# Substitutions in a helical minibinder against ribosomal protein bL21

The target was bL21, a protein of the large ribosomal subunit, from Bacteroidota. Its site combined a largely hydrophobic strand surface with a glycine-rich turn.

Target sequence: MFAIVDIAGQQFKVKQNDSLFVHRLQGNPGDSVQPKVLMTSNGGSLNMNGSVQAEIMEHLQGDKVITFHKKRRKGYTKKIGHREALTKIRITSLA

Starting binder, 69 residues: QRLNTAEALREFREQARNFENNLRVIARVIRENRVSPEIMEAMRDAAMEMYLRVQEAFARLMRAMAEEQ

A model of the two together, with the target as the first chain:
């Protein structure tokens, strides 16, 4: 059984107990959330009325911004670093 | 005719209805959302699974009809 969910503008295919990193969500670790469900699949039958429960595990920053590399002795370029705010969630149930 | 043919026909119709429903769900998701290629592939795979079940149900129906001849 799996579901397709939309979380903060991105779509994910999820199963129970999956952990995933999504764009920062409001709430604290331990809070339960209900992502928007686009569809669920149970035994090959698709449904639009399913529900998904997830738990916020932690908030964190993602990978560093891509750094442009030129020869360091000439034309060293500094990019303004920015890390994307992320939330780790775990899928606790699908129905 | 034998009850087995009637049962096989009922099962075939059920699987065909499920496949039609799956296509309607997929079409609505595509219409209402901008889905990524990865999600499109996942939906295609789900549709293919149901299509195979329709084929299996049809094969069983054909076999039941042949056995009653």
């Amino acid at each position: 059984m799996f579901a397709i969910v939309d979380i903060a503008g991105q779509q994910f295919k999820v199963k129970q107990n999956d952990s995933l990193f999504v764009h920062r969500l409001q709430g604290n670790p331990g809070d339960s959330v209900q992502p928007k469900v686009l569809m669920t699949s149970n035994g090959g039958s698709l449904n639009m009325n399913g529900s998904v429960q997830a738990e916020i595990m932690e908030h964190l920053q993602g990978d560093k911004v891509i750094t442009f590399h030129k020869k360091r002795r000439k034309g060293y370029t500094k990019k303004i670093g920015h890390r994307e705010a992320l939330t780790k969630i775990r899928i606790t149930s699908l129905a | 005719q034998r009850l087995n043919t009637a049962e096989a026909l009922r099962e075939f119709r059920e699987q065909a209805r499920n496949f039609e429903n799956n296509l309607r769900v997929i079409a609505r998701v595509i219409r209402e959302n901008r889905v990524s290629p990865e999600i499109m592939e996942a939906m295609r795979d789900a549709a293919m699974e149901m299509y195979l079940r329709v084929q299996e149900a049809f094969a069983r129906l054909m076999r039941a009809m042949a056995e009653e001849q």

The binder's first helix lay against target Leu38, Leu46 and Met48, its connecting loop met target Gln11, and its second helix ran past target Ile4 and Met39 to the turn at Gly43 and Gly44. Each step modified the running best, initially this design. All structures and outcomes were computed predictions, untested by experiment.

## Step 1: N21V/M50V

Binder Asn21, in the first helix, hydrogen-bonded to the target's Leu46 backbone, and Met50, in the second, rested on target Gly44. The pair reduced predicted target engagement. Val50 still reached the glycine, but Val21 made no lasting contact, suggesting that the missing hydrogen bond mattered.

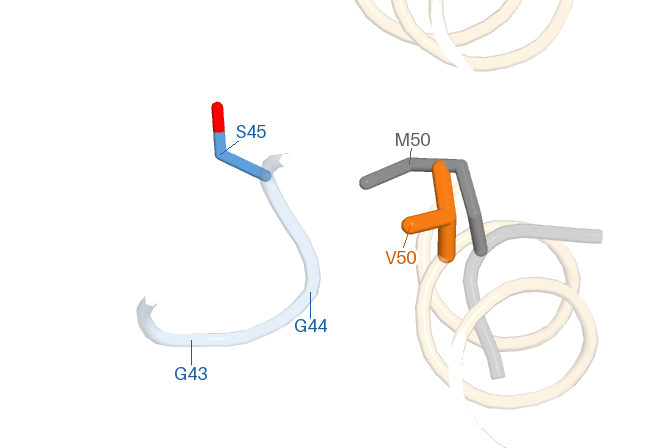
M50V near target Gly43, Gly44 and Ser45, with the old side chain gray, the new one orange and target residues blue. Here and below, any dashes link polar atoms that lie close in one sampled model; a bond that most other predictions lack is treated as absent in the text.

## Step 2: N22H/N33Y

In the first helix, Asn22 touched target Leu46 and bonded to the backbone of that residue and Gly44; loop residue Asn33 met target Leu38. With these substitutions, modelled affinity slipped. His22 touched target Met39 and Leu46 but made neither bond, while Tyr33 added target Asp6, Gln11 and a bond to Lys36. Binder Asn21 and Arg34 also lost their hydrogen bonds, so the additions probably came at the expense of existing anchors.

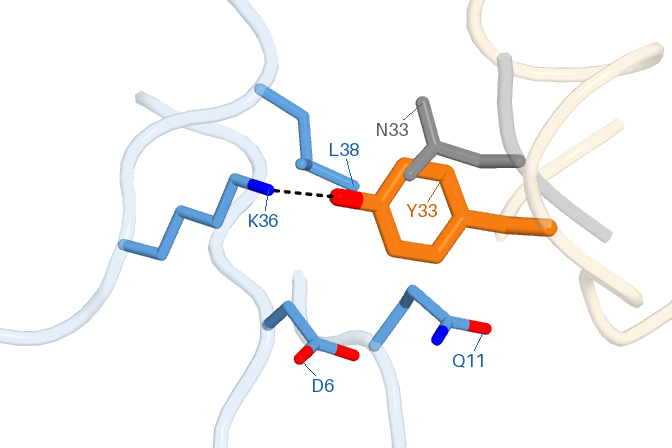
N33Y with target Asp6, Gln11, Lys36 and Leu38.

## Step 3: A46R/R53N

On the second helix, Ala46 sat against target Leu46, and Arg53 bonded to the target's Gly43 backbone. Following the change, predicted binding was reduced. Arg46 bonded to target Ser41 and touched Gly44, but Asn53 lost contact, perhaps being too short, and binder Asn21 lost its bond.

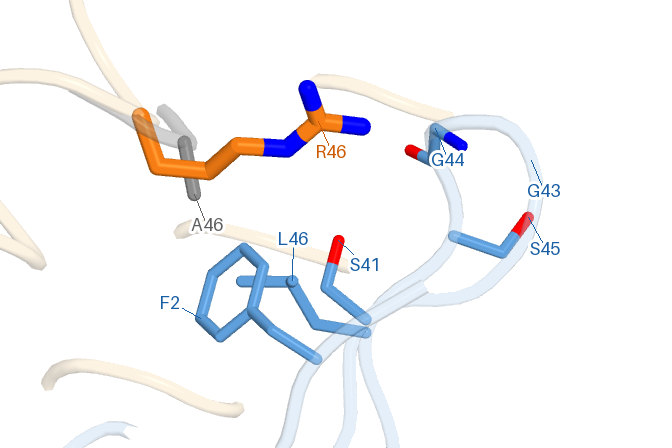
A46R with target Phe2, Ser41, Gly44 and Leu46.

## Step 4: N22W/A42W

Binder Asn22 held the target backbone at Gly44 and Leu46, whereas Ala42, in the second helix, only grazed target Ile4 and Lys13. Against the running best, this pair was predicted to lose heavily. No reliable binding arrangement emerged; one or both indole rings may have been too large.

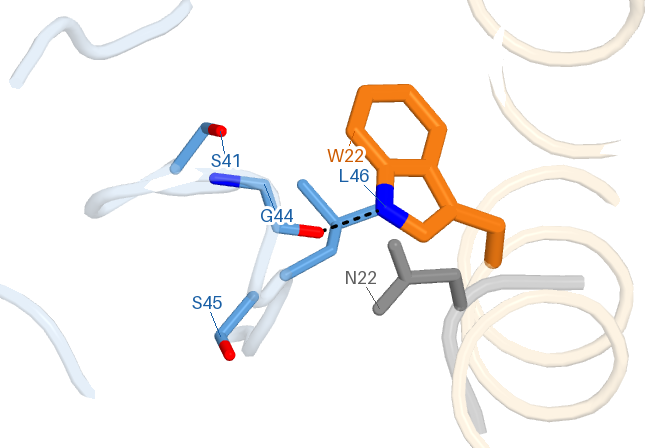
N22W beside target Ser41, Gly44, Ser45 and Leu46.

## Step 5: S36T/A42T

Loop residue Ser36 scarcely reached target Gln11, and Ala42 had its marginal contact with target Ile4 and Lys13. After the substitutions, computed affinity was higher, and this became the running best. Thr36 bonded through its backbone to target Gln11, and Thr42 settled against target Phe2 and Lys13. A modestly larger side chain plausibly filled a gap, though either threonine could have supplied the benefit.

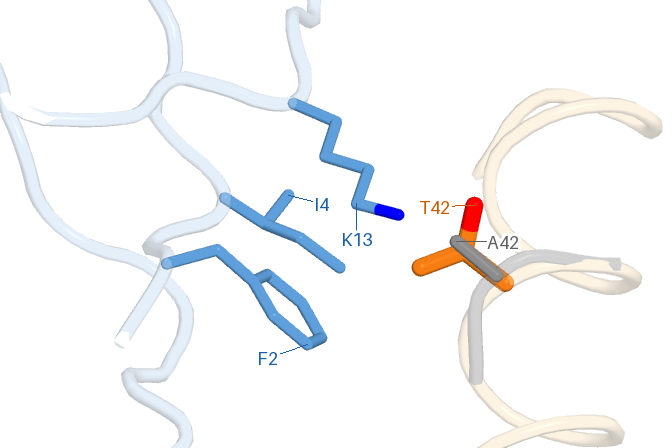
A42T with target Phe2, Ile4 and Lys13.

## Step 6: R34K/A66R

Loop residue Arg34 bonded through its backbone to target Gln11, while Ala66, late in the second helix, had no stable contact. I read the prediction as a non-event for binding, and neither change was kept. Lys34 retained the bond, as one might expect of a main-chain interaction, and Arg66 remained unengaged.

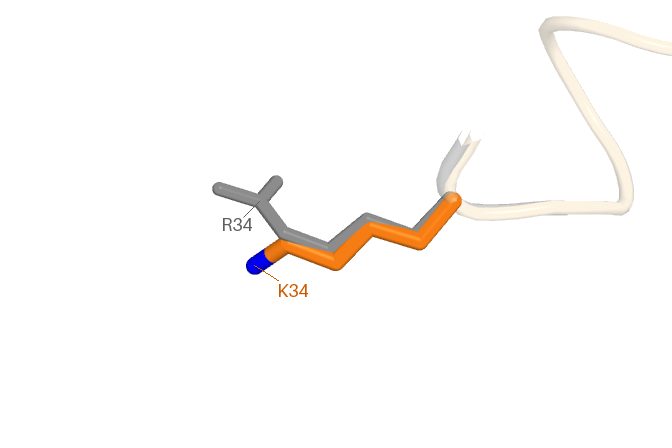
R34K, with no target residue near enough to be drawn.

## Step 7: N22M/V29I

Binder Asn22 bonded to the target backbone, and Val29, further along the first helix, touched target Leu38. The effect was a sharp drop in predicted engagement. Met22 kept contact with target Leu46 without the bonds, and Ile29 added target Met39. Binder Asn21, Ile26 and Arg28 all lost interactions, suggesting that extra bulk unseated the helix.

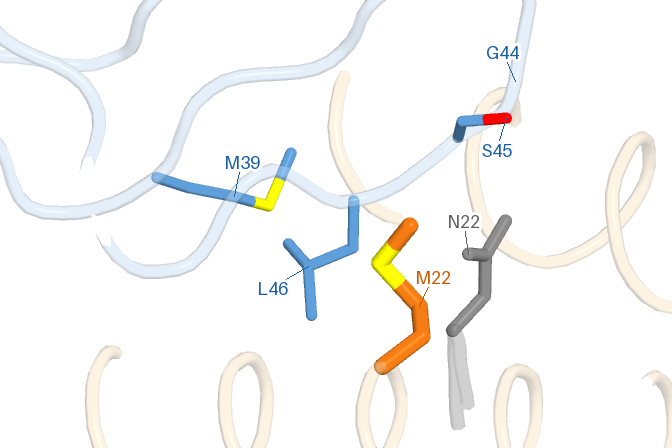
N22M with target Met39, Gly44, Ser45 and Leu46.

## Step 8: N22A/M50A

Both binder residues faced the target's turn, Asn22 bonding to Gly44 and Leu46, and Met50 lying on Gly44. With two alanines, predicted affinity climbed, and both joined the threonines in the running best.

Ala22 still touched target Leu46, and Ala50 target Gly44. Binder Asn18 now bonded to that glycine's backbone, while Val25 gained target Met39 and Met43 gained target Ile4. Smaller side chains probably let the helices seat better, outweighing the lost bonds, although neither alanine was tested alone.

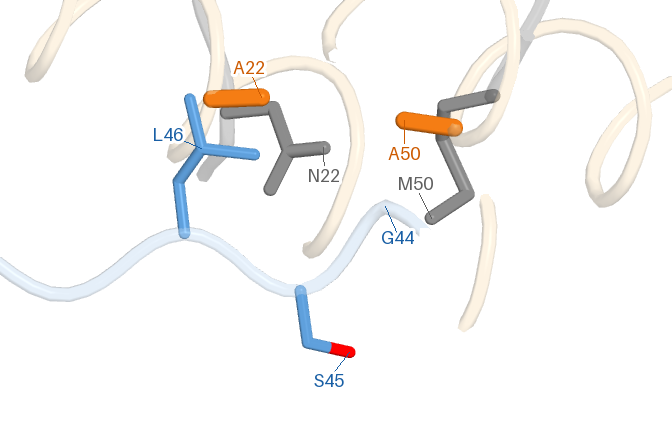
N22A/M50A against target Gly44, Ser45 and Leu46.

## Step 9: I39F/R53Q

Early in the second helix, Ile39 nestled among target Ile4, Gln11 and Phe12; Arg53 bonded to target Gly43. The pair was expected to lose to the running best by a wide margin. Gln53 kept the bond, but Phe39 exchanged target Phe12 for Leu38, and binder Val29 lost target Leu38 and Met39. The ring may have crowded out neighbouring packing.

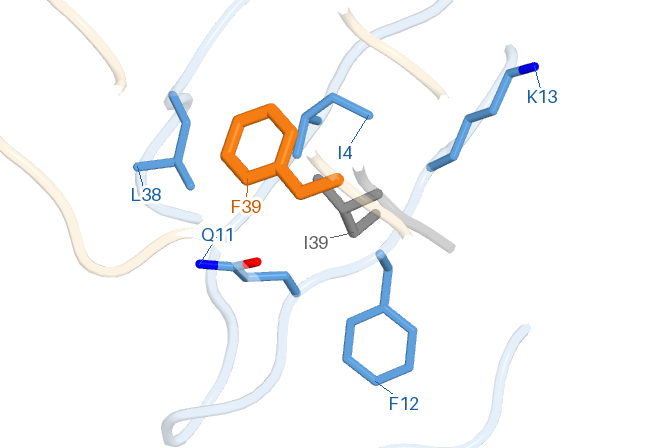
I39F among target Ile4, Gln11, Phe12 and Leu38.

## Step 10: R34G/E49Y

Arg34 made its backbone bond to target Gln11, and Glu49, in the second helix, touched target Gly43 and bonded to the Gly44 backbone. Afterwards, predicted binding was essentially unaltered, so the running best stood. Gly34 preserved the loop's bond, and Tyr49 stayed on target Gly43 without bonding. Neither original side chain appeared essential.

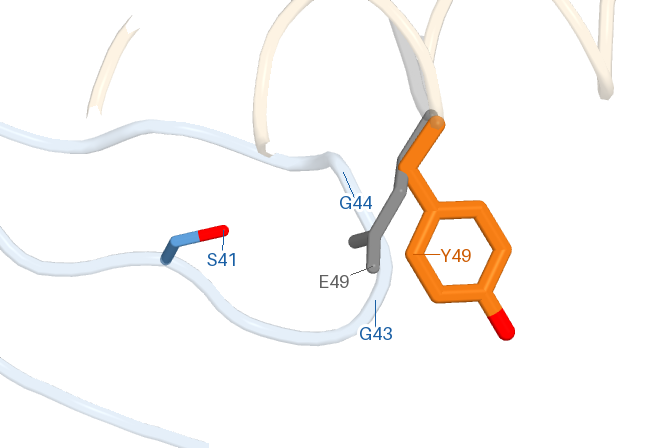
E49Y near target Ser41, Gly43 and Gly44.

## Step 11: A22N/R34P

Binder Ala22 rested on target Leu46, and Arg34 bonded to target Gln11. After this change, modelled affinity was lower. Asn22 recovered its original bonds and Pro34 kept the loop's, yet binder Thr42 and Met43 lost target Ile4, and Glu49 lost its bond. That fitted a preference for a small residue at 22, though proline may also have strained the loop.

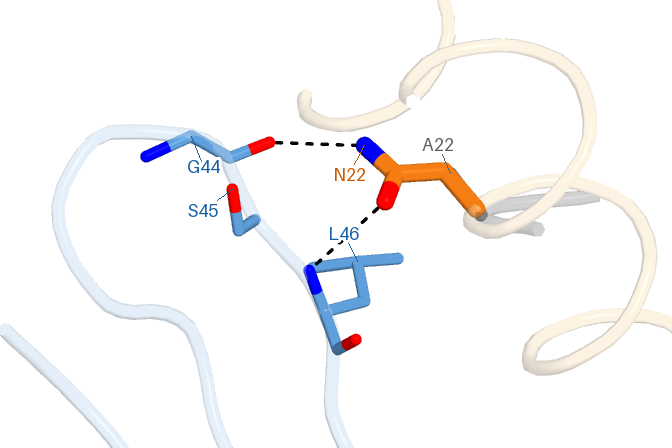
A22N beside target Gly44, Ser45 and Leu46.

## Step 12: V29G/E49F

Binder Val29 covered target Leu38 and Met39, while Glu49 engaged the glycine turn. To my eye, the prediction was a severe loss for binding. The binder could not be placed with confidence. Since tyrosine had been tolerated at 49, I suspected Gly29, which removed hydrophobic surface and could have destabilized the helix.

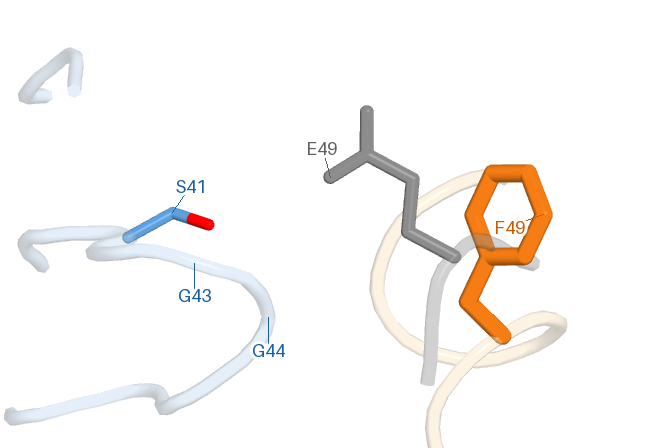
E49F near target Ser41, Gly43 and Gly44.

## Step 13: E49F/A50Y

Binder Glu49 contacted both glycines of the target's turn, and Ala50 touched Gly44. Predicted engagement fell far below that of the running best. Phe49 only brushed target Gly43, while Tyr50 spread over target Gly44, Ser45 and Leu46, bonding to the Ser45 backbone. Binder Asn18, Val29 and Met43 each lost an interaction, as though tyrosine had propped the helices away, although Phe49 may have shared the blame.

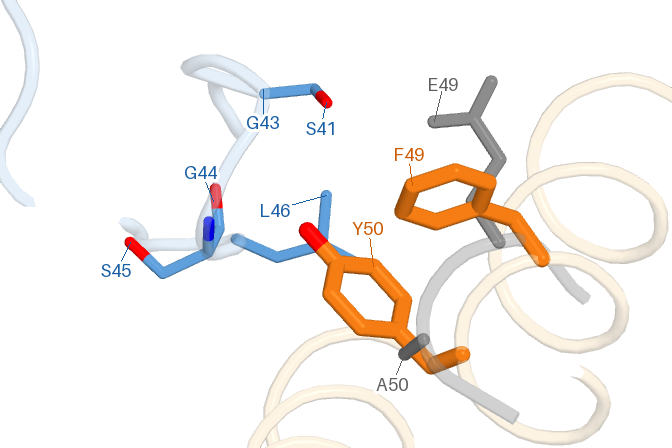
E49F/A50Y with target Gly43, Gly44, Ser45 and Leu46.

## Step 14: N18T/T42W

Asn18, in the first helix, bonded to the target's Gly44 backbone, and Thr42 touched target Phe2, Ile4 and Lys13. With both replaced, expected affinity slipped. Thr18 lost the bond, and Trp42 traded target Phe2 for Gln11 and Phe12. Binder Val25, Arg34 and Met43 lost interactions too, so crowding and the missing anchor were both plausible causes.

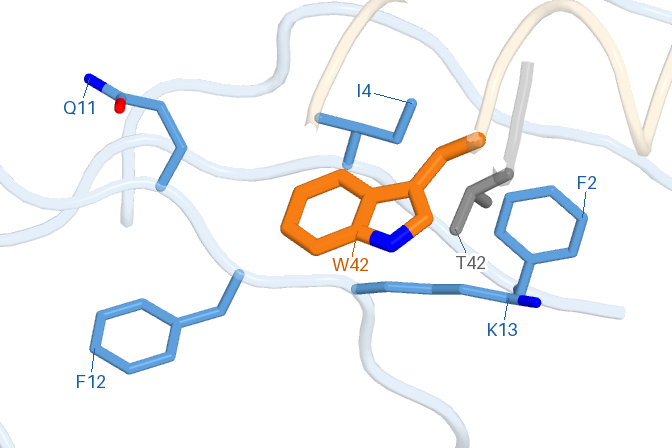
T42W among target Phe2, Ile4, Gln11, Phe12 and Lys13.

## Step 15: R34L/I39N

Binder Arg34 bonded to target Gln11, and Ile39 lay against target Ile4, Gln11 and Phe12. Against the running best, the pair lost badly on predicted binding. No dependable complex emerged. Position 34 had accepted lysine and glycine, so the likelier cause was polar Asn39 facing a hydrophobic patch.

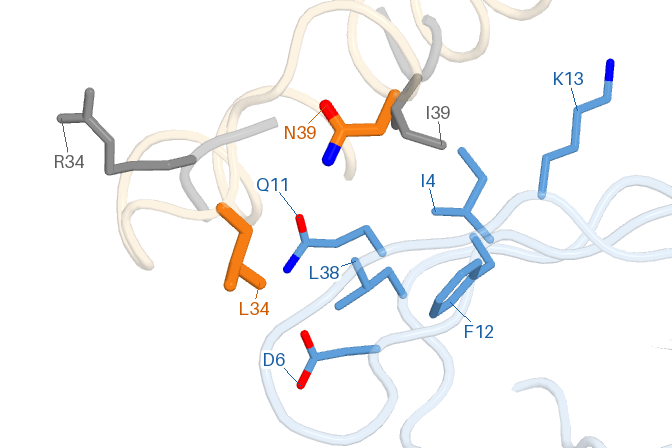
R34L/I39N with target Ile4, Gln11, Phe12 and Leu38.

## Step 16: N21E/M43Q

Asn21 bonded to the target's Leu46 backbone, and Met43, in the second helix, covered target Ile4 and Met39. After the substitutions, computed affinity was much lower. The placement was too uncertain for contacts to explain why. Glutamate cannot donate a side-chain hydrogen bond as asparagine does, and glutamine is more polar than methionine; either could have hurt.

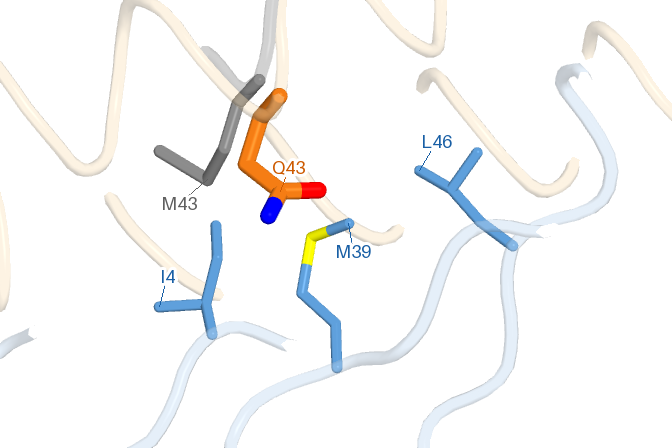
M43Q, overlaid on the earlier design's pose, with target Ile4, Met39 and Leu46.

## Step 17: I26T/V35Y

Ile26, in the first helix, leaned on target Leu46, and loop residue Val35 just reached target Gln11. I read this prediction as a large loss for binding. Tyr35 remained marginal, Thr26 lost contact, and the binder shifted: Ala22 and Val25 left target Leu46, while Asn21 and Arg24 met target Met48. Weakening the hydrophobic cluster around that leucine may have let the helix slide.

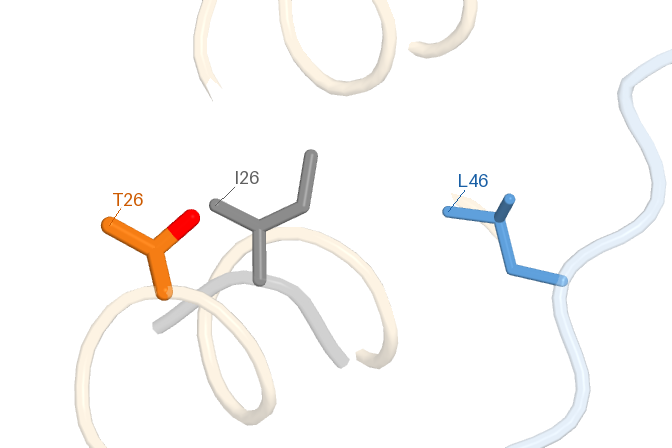
I26T beside target Leu46.

## The final design: N22A/S36T/A42T/M50A

The best design overall came from step 8 and included the substitutions of step 5. It was predicted to bind far better than the start, with a confidently modelled interface.

Final sequence: QRLNTAEALREFREQARNFENALRVIARVIRENRVTPEIMETMRDAAMEAYLRVQEAFARLMRAMAEEQ

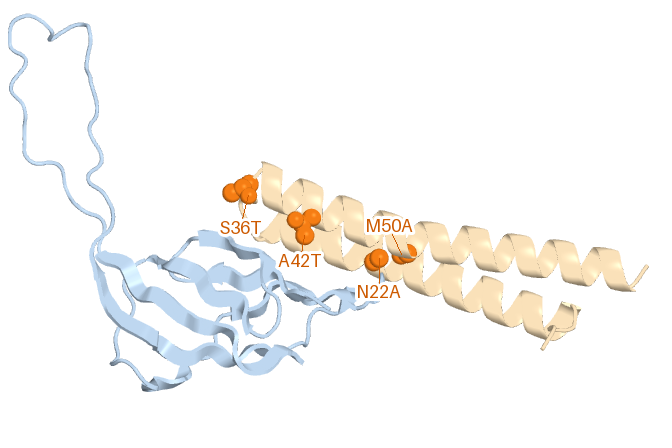
The final complex, with the target pale blue, the binder pale orange and side chains that differ from the start as orange spheres.

## What this target wants from a binder

The predictions favored an aliphatic core: binder Val25, Ile26 and Val29 over target Leu38, Met39, Leu46 and Met48, and binder Ile39 and Met43 around target Ile4. Hydrogen bonds framed it, from binder Asn18, Asn21 and Arg53 to the target backbone around the turn, and from the binder's loop backbone to target Gln11, where the side chain at 34 could vary.

They also favored small residues where the helices approached the target: alanine at binder positions 22 and 50, and threonine at 42, accompanied by Thr36 in the loop. Because substitutions came in pairs, these individual preferences remained inferences.

The changes to avoid, by these predictions, were bulky side chains at binder positions 22, 42 and 50, an aromatic ring at 39, polar residues or glycine in the core, and removal of the anchors at 18, 21 and 53. Large residues often found new contacts while costing existing ones, so the models favored side chains that let both helices sit snugly on the target.